Designing an antibody Fv against a PTS sugar transporter subunit

The target is PTS sugar transporter subunit IIB from Dielma fastidiosa: MNILLCCSGGFSTSLVVSKMKEAAKQKGVDCRIWAVGEKDIDENLPKADIVMLAPQIAYRAGDFELRCRQADKKFVMIGQLDYGRCNGENILTQALEALS

The starting Fv, with heavy (H:) and light (L:) chains each numbered sequentially, is: VH: QVQLTESGPGLVAPSQSLSITCTVSGFSLTYAQIHWVRQPPGKGLEWLVVILGSGSPDYNSALKSRLSISKDNSKSQVFLKMNSLQTDDTAMYYCARGQVFEYWGQGTTLTVSS VL: DIELTQSPATLSVTPGDSVSLSCRASQSVFSVLHWYQQKSHESPRLLIKYAMFPESGIPSRFSGSGSGTDFTLSINSVETEDFGMYFCQQSLFDEYTFGGGTKLEIK

Here is the predicted structure of the unmutated complex.
Amino acid sequence: MNILLCCSGGFSTSLVVSKMKEAAKQKGVDCRIWAVGEKDIDENLPKADIVMLAPQIAYRAGDFELRCRQADKKFVMIGQLDYGRCNGENILTQALEALS
Amino acid sequence: QVQLTESGPGLVAPSQSLSITCTVSGFSLTYAQIHWVRQPPGKGLEWLVVILGSGSPDYNSALKSRLSISKDNSKSQVFLKMNSLQTDDTAMYYCARGQVFEYWGQGTTLTVSS
Amino acid sequence: DIELTQSPATLSVTPGDSVSLSCRASQSVFSVLHWYQQKSHESPRLLIKYAMFPESGIPSRFSGSGSGTDFTLSINSVETEDFGMYFCQQSLFDEYTFGGGTKLEIK
């Protein structure tokens, strides 16, 4: 399964992805996890099974949900607390629930 | 098919504790997030708590000191406990699944009365 | 905490009327707002997610609009099965909150 984070960039995004990969290893889940900025969503959307939107760009939630629906992809909004704490396990679990 | 069913004691005296169970079927709790939401008679909905598939909880801050949530994935059960019950805790208690509450149980009524 | 204020509290209509229900947030929730229907003696049901996207199986007469702080649920040509309570809910912030609800009742 392919999990795409969409973010504004910055230091916490790479840590969030790293924490999600750690959680996936611990759970024995085979998945690919990467992050792009909002400018790169179109090139990456075909490769993804799910898009997870960072709270810093929550103003894009309506647009990205529509794009995901039109492309038959899943969409999840990452909560501010999980993102701010870099709680990769919670964020990964949200993706897995949406894909299940 | 996805199904959630709440069960609880129905009637409890003030200052006692509530223990209610959400039993699920048609999906695994391993990845699912389960919320508890209550509704006092004739009133609106109040979110109480979520337990994530990981087992991590997040609580309504106004009620956090009185709430605890846990689960047993092998039994497909989620457990809500609430301490120091008051009469204004009288409500229908629902469990719901998903980030946007796609699935709801039928609810279980709790009455807190002398 | 984010407060959601729904208006009107009660809306009395005849089947066939078209109506709009309002939800206002105390600060921006962008489009991370959802609508639920609750019929008498039933559990809530998800109608609209992310302000404007119907859940699977929801009749086309239901639509949502808005962003930021002001949101609307519209029902074109109300049917008898539509009477009940309607709640908005935000999930952007840590503590999910619901509006106080709007009762849609037969005139």
């Amino acid at each position: 399964m392919n999990i795409l984070l969409c973010c504004s960039g910055g230091f916490s995004t790479s840590l969030v992805v790293s924490k999600m990969k750690e959680a996936a290893k611990q759970k024995g889940v085979d998945c690919r996890i990467w992050a792009v900025g909002e400018k790169d969503i179109d090139e990456n959307l075909p490769k993804a099974d799910i898009v997870m939107l960072a709270p810093q760009i929550a103003y894009r939630a309506g647009d990205f949900e529509l794009r995901c629906r039109q492309a038959d992809k899943k969409f999840v909004m990452i909560g501010q607390l999980d993102y701010g704490r870099c709680n990769g396990e919670n964020i990964l679990t949200q993706a897995l629930e949406a894909l299940s | 098919q996805v199904q959630l069913t709440e069960s609880g004691p129905g009637l409890v005296a003030p200052s006692q504790s509530l223990s209610i169970t959400c039993t699920v079927s048609g999906f695994s709790l391993t990845y699912a997030q389960i919320h508890w939401v209550r509704q006092p008679p004739g009133k609106g909905l109040e979110w109480l708590v979520v337990i994530l598939g990981s087992g991590s909880p997040d609580y309504n801050s106004a009620l956090k000191s009185r709430l605890s949530i846990s689960k047993d994935n092998s039994k497909s059960q989620v457990f809500l406990k609430m301490n120091s019950l008051q009469t204004d805790d009288t409500a229908m208690y629902y469990c719901a699944r998903g980030q946007v509450f796609e699935y709801w149980g039928q609810g279980t009524t709790l009455t807190v009365s002398s | 905490d984010i407060e959601l204020t729904q208006s009107p509290a009660t809306l009395s209509v005849t089947p066939g009327d078209s109506v709009s229900l309002s939800c206002r947030a105390s600060q921006s929730v962008f489009s991370v707002l959802h609508w639920y229907q609750q019929k008498s003696h039933e559990s809530p049901r998800l109608l609209i997610k992310y302000a404007m996207f119907p859940e699977s199986g929801i009749p086309s007469r239901f639509s949502g609009s808005g962003s930021g702080t002001d949101f609307t649920l519209s029902i074109n040509s109300v049917e008898t099965e539509d009477f009940g309570m309607y709640f908005c809910q935000q999930s952007l912030f840590d503590e999910y909150t619901f509006g106080g609800g709007t009762k849609l009742e037969i005139k």

Every structure and outcome here reflects a computed view of the interface, and none is a laboratory measurement.

Is the mutant carrying H:R97I and L:F53Y predicted to bind the target more strongly than the starting design? No, it appears to bind far more weakly. In the starting design, H:Arg97 of CDR-H3 forms a salt bridge with target Glu97, while L:Phe53 of CDR-L2 lies against target Gly62, Glu65, Leu66 and Arg69. Isoleucine removes a charge and tyrosine adds a hydroxyl, but the mutant cannot be placed reliably, and neither replacement can be singled out.

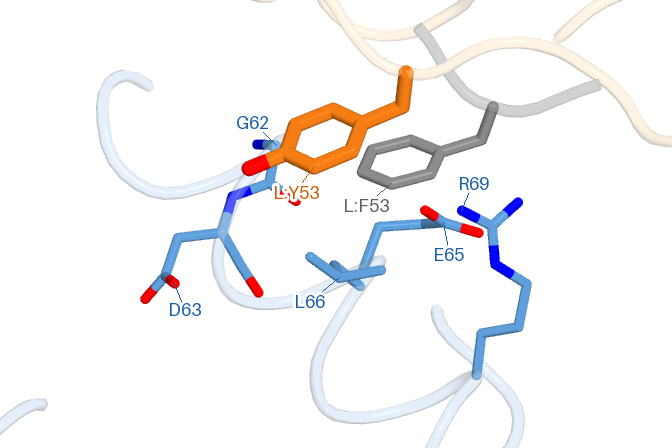
L:F53Y beside target Gly62, Glu65, Leu66 and Arg69, with the old side chain gray, the new one orange and target residues blue. These views use one predicted model apiece and draw its polar contacts as dashes; the description keeps to bonds found in a majority of the models.

How is L:D94S expected to change binding? It erodes it, so the starting design remains the current lead. H:Arg97 and L:Phe53 are intact here, and the only change is to L:Asp94 of CDR-L3, which rests against target Leu81 and hydrogen bonds to its backbone. Serine may be too small to keep hold of Leu81, although the mutant's position is too uncertain to confirm this.

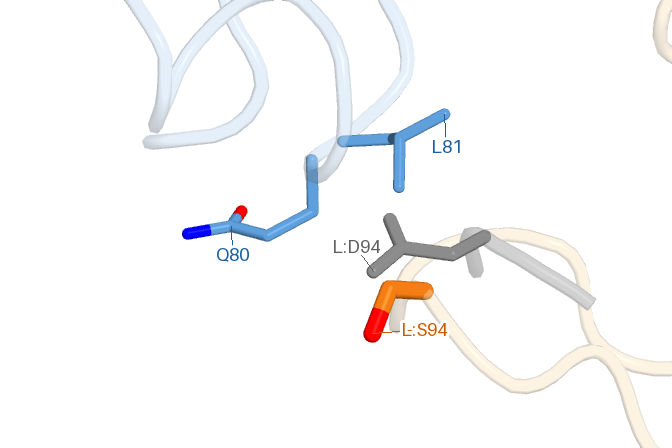
L:D94S near target Gln80 and Leu81.

With H:S56G and L:M52L, is predicted binding tightened or loosened? Tightened, by the look of it, and this mutant becomes the current lead. H:Ser56 of CDR-H2 only grazes target Asn90, and glycine makes no lasting contact. Neither methionine nor leucine at L:52 in CDR-L2 steadily engages the target, so the contacts do not explain the gain.

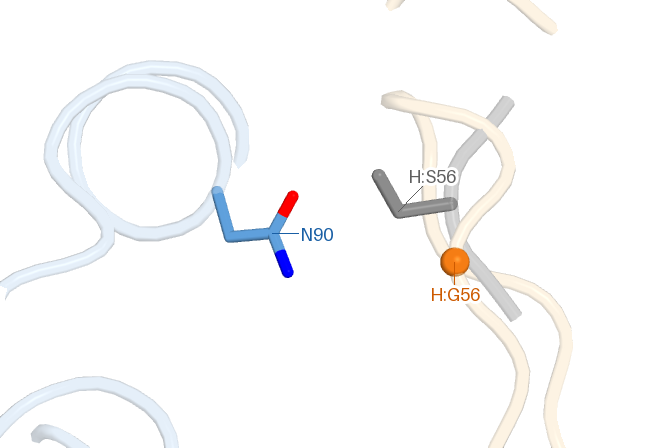
H:S56G near target Asn90.

Does H:S54T do anything to modelled binding? Yes, it strengthens it, and the replacement is kept. H:Ser54 of CDR-H2 leans on target Glu89 and hydrogen bonds to target Asn90. Threonine keeps the Glu89 contact and turns its hydrogen bond toward that residue. Its extra methyl group may help steady the hydroxyl against this polar stretch of helix.

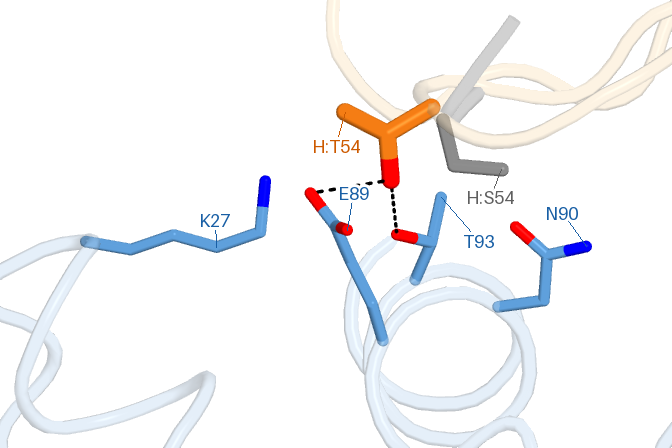
H:S54T among target Glu89, Asn90 and Thr93.

Is the mutant with H:Y31I and L:F53V predicted to retain less affinity than the current lead? Yes, far less. H:Tyr31 of CDR-H1 covers target Thr93, Leu96 and Glu97, whereas isoleucine reaches only the last two. L:Val53 keeps target Glu65, Leu66 and Arg69 but gives up Gly62. Farther away, L:Phe93 leaves target Gln80, and L:Asp94 loses its hydrogen bond to target Leu81. Removing two rings at once may shift how the Fv sits, but their shares of the loss cannot be separated here.

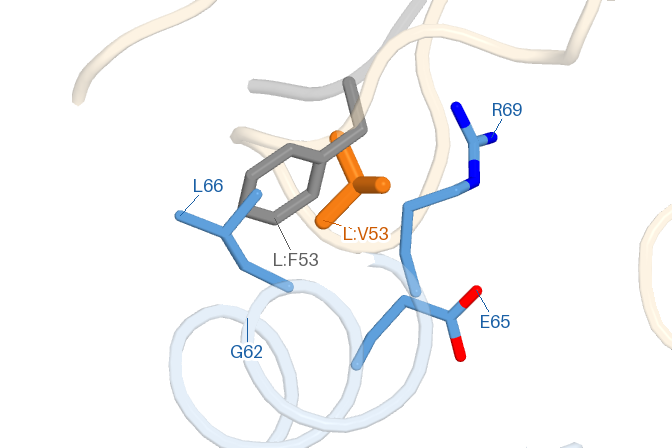
L:F53V facing target Gly62, Glu65, Leu66 and Arg69.

Are H:G53I and H:G56N together predicted to give stronger binding? No, it appears much weaker. In the current lead, H:Gly53 and H:Gly56 just brush target Thr93 and Asn90, respectively. Added side chains could crowd CDR-H2 or change its shape, particularly since isoleucine allows fewer backbone angles than glycine. With no dependable model of the complex, that remains a guess.

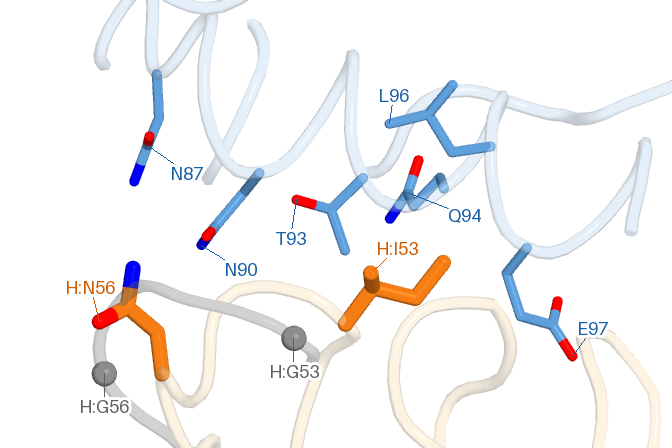
H:G53I and H:G56N laid onto the current lead's pose, near target Asn90, Thr93 and Gln94.

What do H:A32K and L:Y50T do to computed binding? They erode it severely. H:Ala32 of CDR-H1 scarcely reaches target Glu97, while L:Tyr50 of CDR-L2 presses against target Glu65 and Phe75. Lysine may be too long for the alanine's place, and threonine probably cannot cover what an aromatic ring does. Either could be responsible, and the mutant settles into no clear binding position.

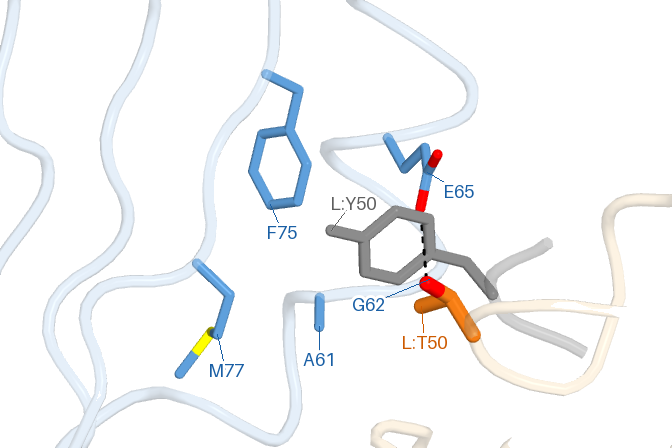
L:Y50T beside target Ala61, Glu65, Phe75 and Met77.

With H:Y31H and L:D94T, is binding expected to tighten or loosen? To loosen, and by a lot. Of the three target residues under H:Tyr31, histidine keeps only Leu96. L:Thr94 loses the aspartate's backbone hydrogen bond and hardly meets target Leu81. L:Tyr50 picks up target Met77, but that seems too little to offset thinner contact in two separate loops.

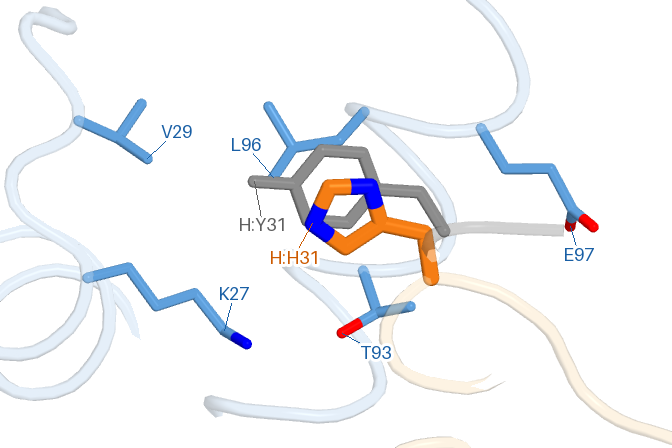
H:Y31H near target Thr93, Leu96 and Glu97.

Does H:Y31I alone leave less predicted affinity than the current lead has? Yes, much less. This time the loss belongs to a single replacement. The mutant has no trustworthy placement, but the result suggests that this lead depends on the broad tyrosine ring spanning target Thr93, Leu96 and Glu97.

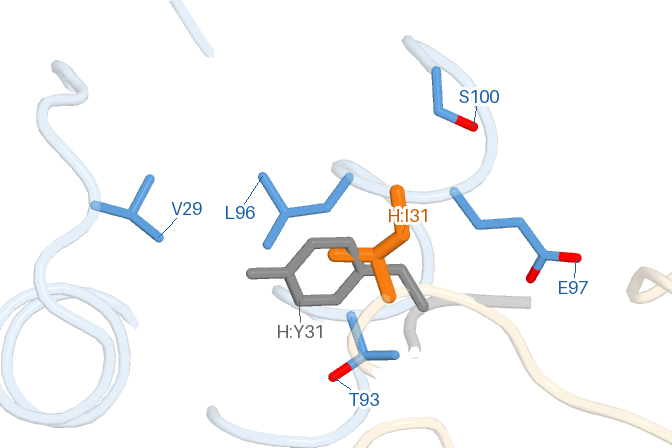
H:Y31I near target Thr93, Leu96, Glu97 and Ser100.

Is the mutant with H:L52Q and L:F53V predicted to bind more strongly? Yes, far more strongly, and it becomes the current lead. H:Gln52 in CDR-H2 keeps the leucine's contact with target Asn90 and adds a hydrogen bond to target Gln94, so an amide plausibly suits this polar patch better. L:Val53 touches target Gly62, Glu65 and Leu66 but lacks the phenylalanine's contact with Arg69.

Other contacts rearrange too. H:Gln33 gains a hydrogen bond to target Glu97, H:Thr54 settles against target Asn90 and Thr93, and H:Arg97 loses its salt bridge. Neither replacement is tested alone, so the credit goes to the pair.

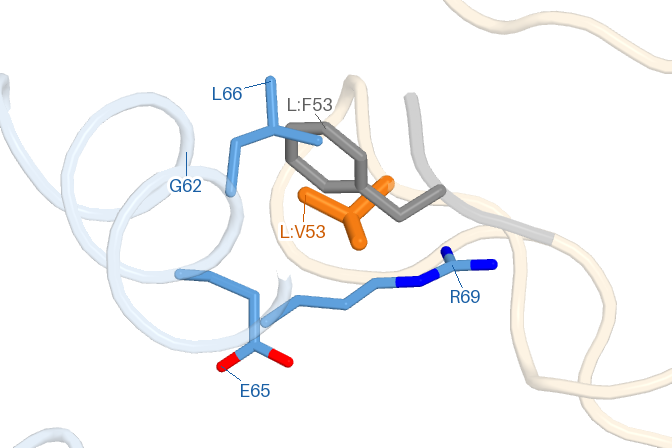
L:F53V alongside target Gly62, Glu65, Leu66 and Arg69.

How do H:Y31I and L:L52N change modelled binding? They leave it about as it is, and neither is kept. H:Ile31 holds target Leu96 and Glu97 but misses Thr93. L:Asn52 only skims target Gly62, on which the leucine now rests. L:Val53 also loses Gly62, and L:Phe93 loses target Gln80. These contacts do not explain why isoleucine is now tolerated, though the added heavy-chain hydrogen bonds may make the ring less important.

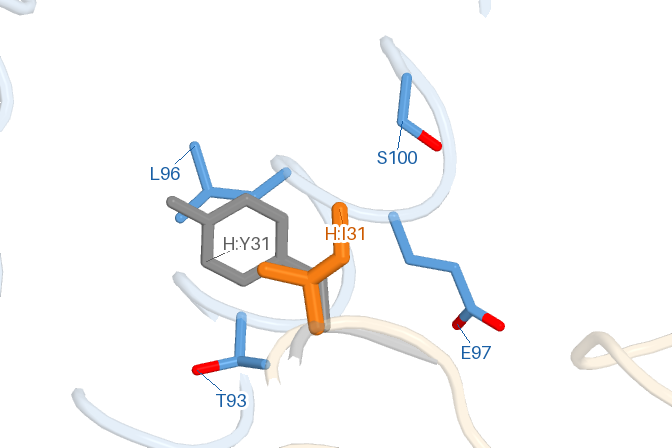
H:Y31I beside target Thr93, Leu96 and Glu97.

With L:S31L and L:Y50L, is predicted binding tightened or loosened? Greatly loosened, it seems. In the current lead, L:Ser31 of CDR-L1 hydrogen bonds to the backbone of target Tyr59, and L:Tyr50 lies across target Ala61, Glu65, Phe75 and Met77. Leucine offers neither a hydroxyl nor a flat ring. Either loss might matter, but the mutant's modelled complex is too uncertain to say which.

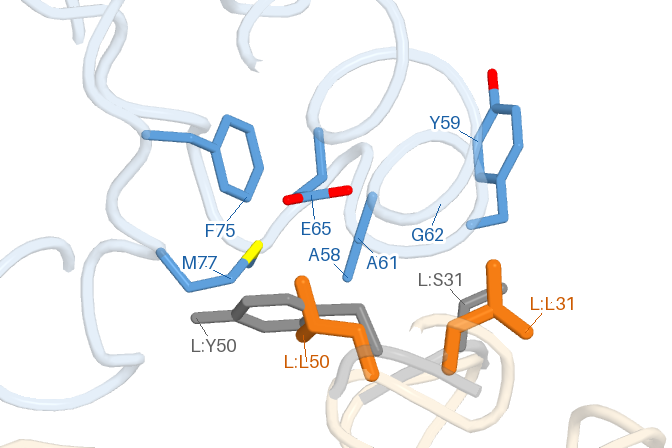
L:Y50L and L:S31L with target Tyr59, Ala61, Glu65, Phe75 and Met77.

Does L:K49L do anything to computed binding? Yes, it strengthens it, and the replacement joins the current lead. The framework residue L:Lys49 forms a salt bridge with target Glu65. Leucine gives that up but stays in contact with Glu65, and a new salt bridge appears between L:Glu55 and target Arg69. The lysine sits close to Arg69 in the starting design, so removing its positive charge may free the arginine to pair with the glutamate.

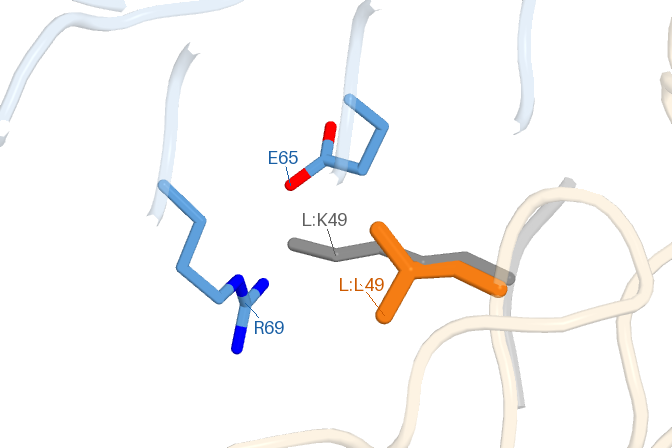
L:K49L near target Glu65 and Arg69.

Is the mutant with H:G56D and H:D58N expected to retain less affinity than the current lead? No, it holds more, and both CDR-H2 replacements are carried forward. Where glycine makes no steady contact, H:Asp56 meets target Asn90 and hydrogen bonds to it. H:Asn58, like the aspartate before it, only brushes target Leu81. The new bond is a plausible contributor, but the pair also moves a negative charge along the loop, and the two effects are not separated.

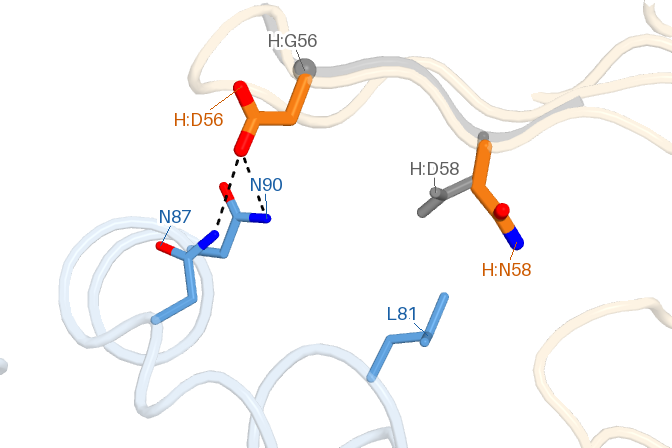
H:G56D and H:D58N near target Leu81, Asn87 and Asn90.

Are L:P54L and L:D94T predicted to make binding stronger? No, it appears comparable, and the current lead stays. Proline and leucine at L:54 in CDR-L2 both make only glancing contact with target Arg69. L:Thr94 loses the backbone hydrogen bond to target Leu81 but still rests against that residue. L:Ser31 gains a hydrogen bond to the backbone of target Ala58, which may compensate.

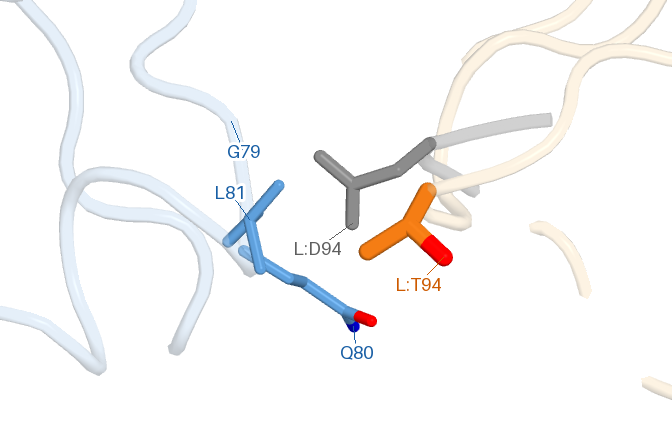
L:D94T beside target Gly79, Gln80 and Leu81.

The best design overall differs from the start by H:L52Q, H:S54T, H:S56D, H:D58N, L:K49L, L:M52L and L:F53V. It is predicted to bind far better than the starting Fv, and its interface is modelled with confidence. Its sequence is: VH: QVQLTESGPGLVAPSQSLSITCTVSGFSLTYAQIHWVRQPPGKGLEWLVVIQGTGDPNYNSALKSRLSISKDNSKSQVFLKMNSLQTDDTAMYYCARGQVFEYWGQGTTLTVSS VL: DIELTQSPATLSVTPGDSVSLSCRASQSVFSVLHWYQQKSHESPRLLILYALVPESGIPSRFSGSGSGTDFTLSINSVETEDFGMYFCQQSLFDEYTFGGGTKLEIK

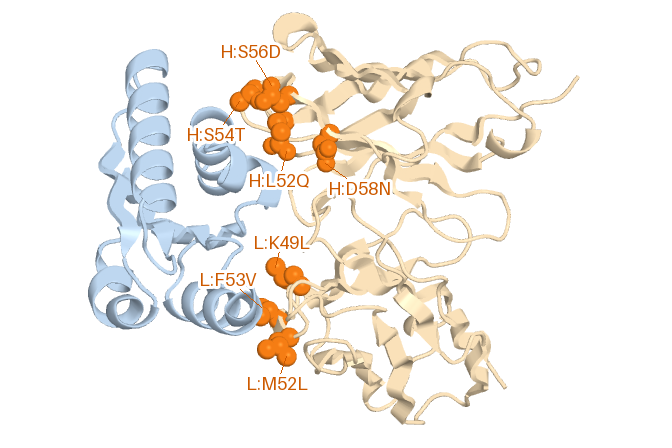
The whole final complex, with the target pale blue, the binder pale orange and side chains that differ from the start as orange spheres.

What does this target want from a binder? Along the target helix from Glu89 to Glu97, the predictions favor side chains that can hydrogen bond: H:Gln33 to Glu97, H:Gln52 to Gln94, and H:Thr54 and H:Asp56 to Asn90. Tyrosine is the safest choice at H:31, although one later mutant tolerates isoleucine. H:Gln99 and L:Asp94 bond to the target backbone at Met77 and Leu81, respectively.

Around the target helix from Ala58 to Arg69, the predictions favor aromatic and nonpolar contact. L:Phe30 covers Ala58 and Tyr59, L:Tyr50 reaches across to Phe75 and Met77, and valine is enough at L:53. An uncharged leucine is preferred at L:49, with L:Glu55 pairing with target Arg69.

The predictions argue against lysine at L:49 and serine at L:94. Replacing L:Tyr50 or H:Arg97, or enlarging H:Gly53, H:Ala32 or L:Ser31, also looks risky, though each of those warnings comes only from mutants with two replacements.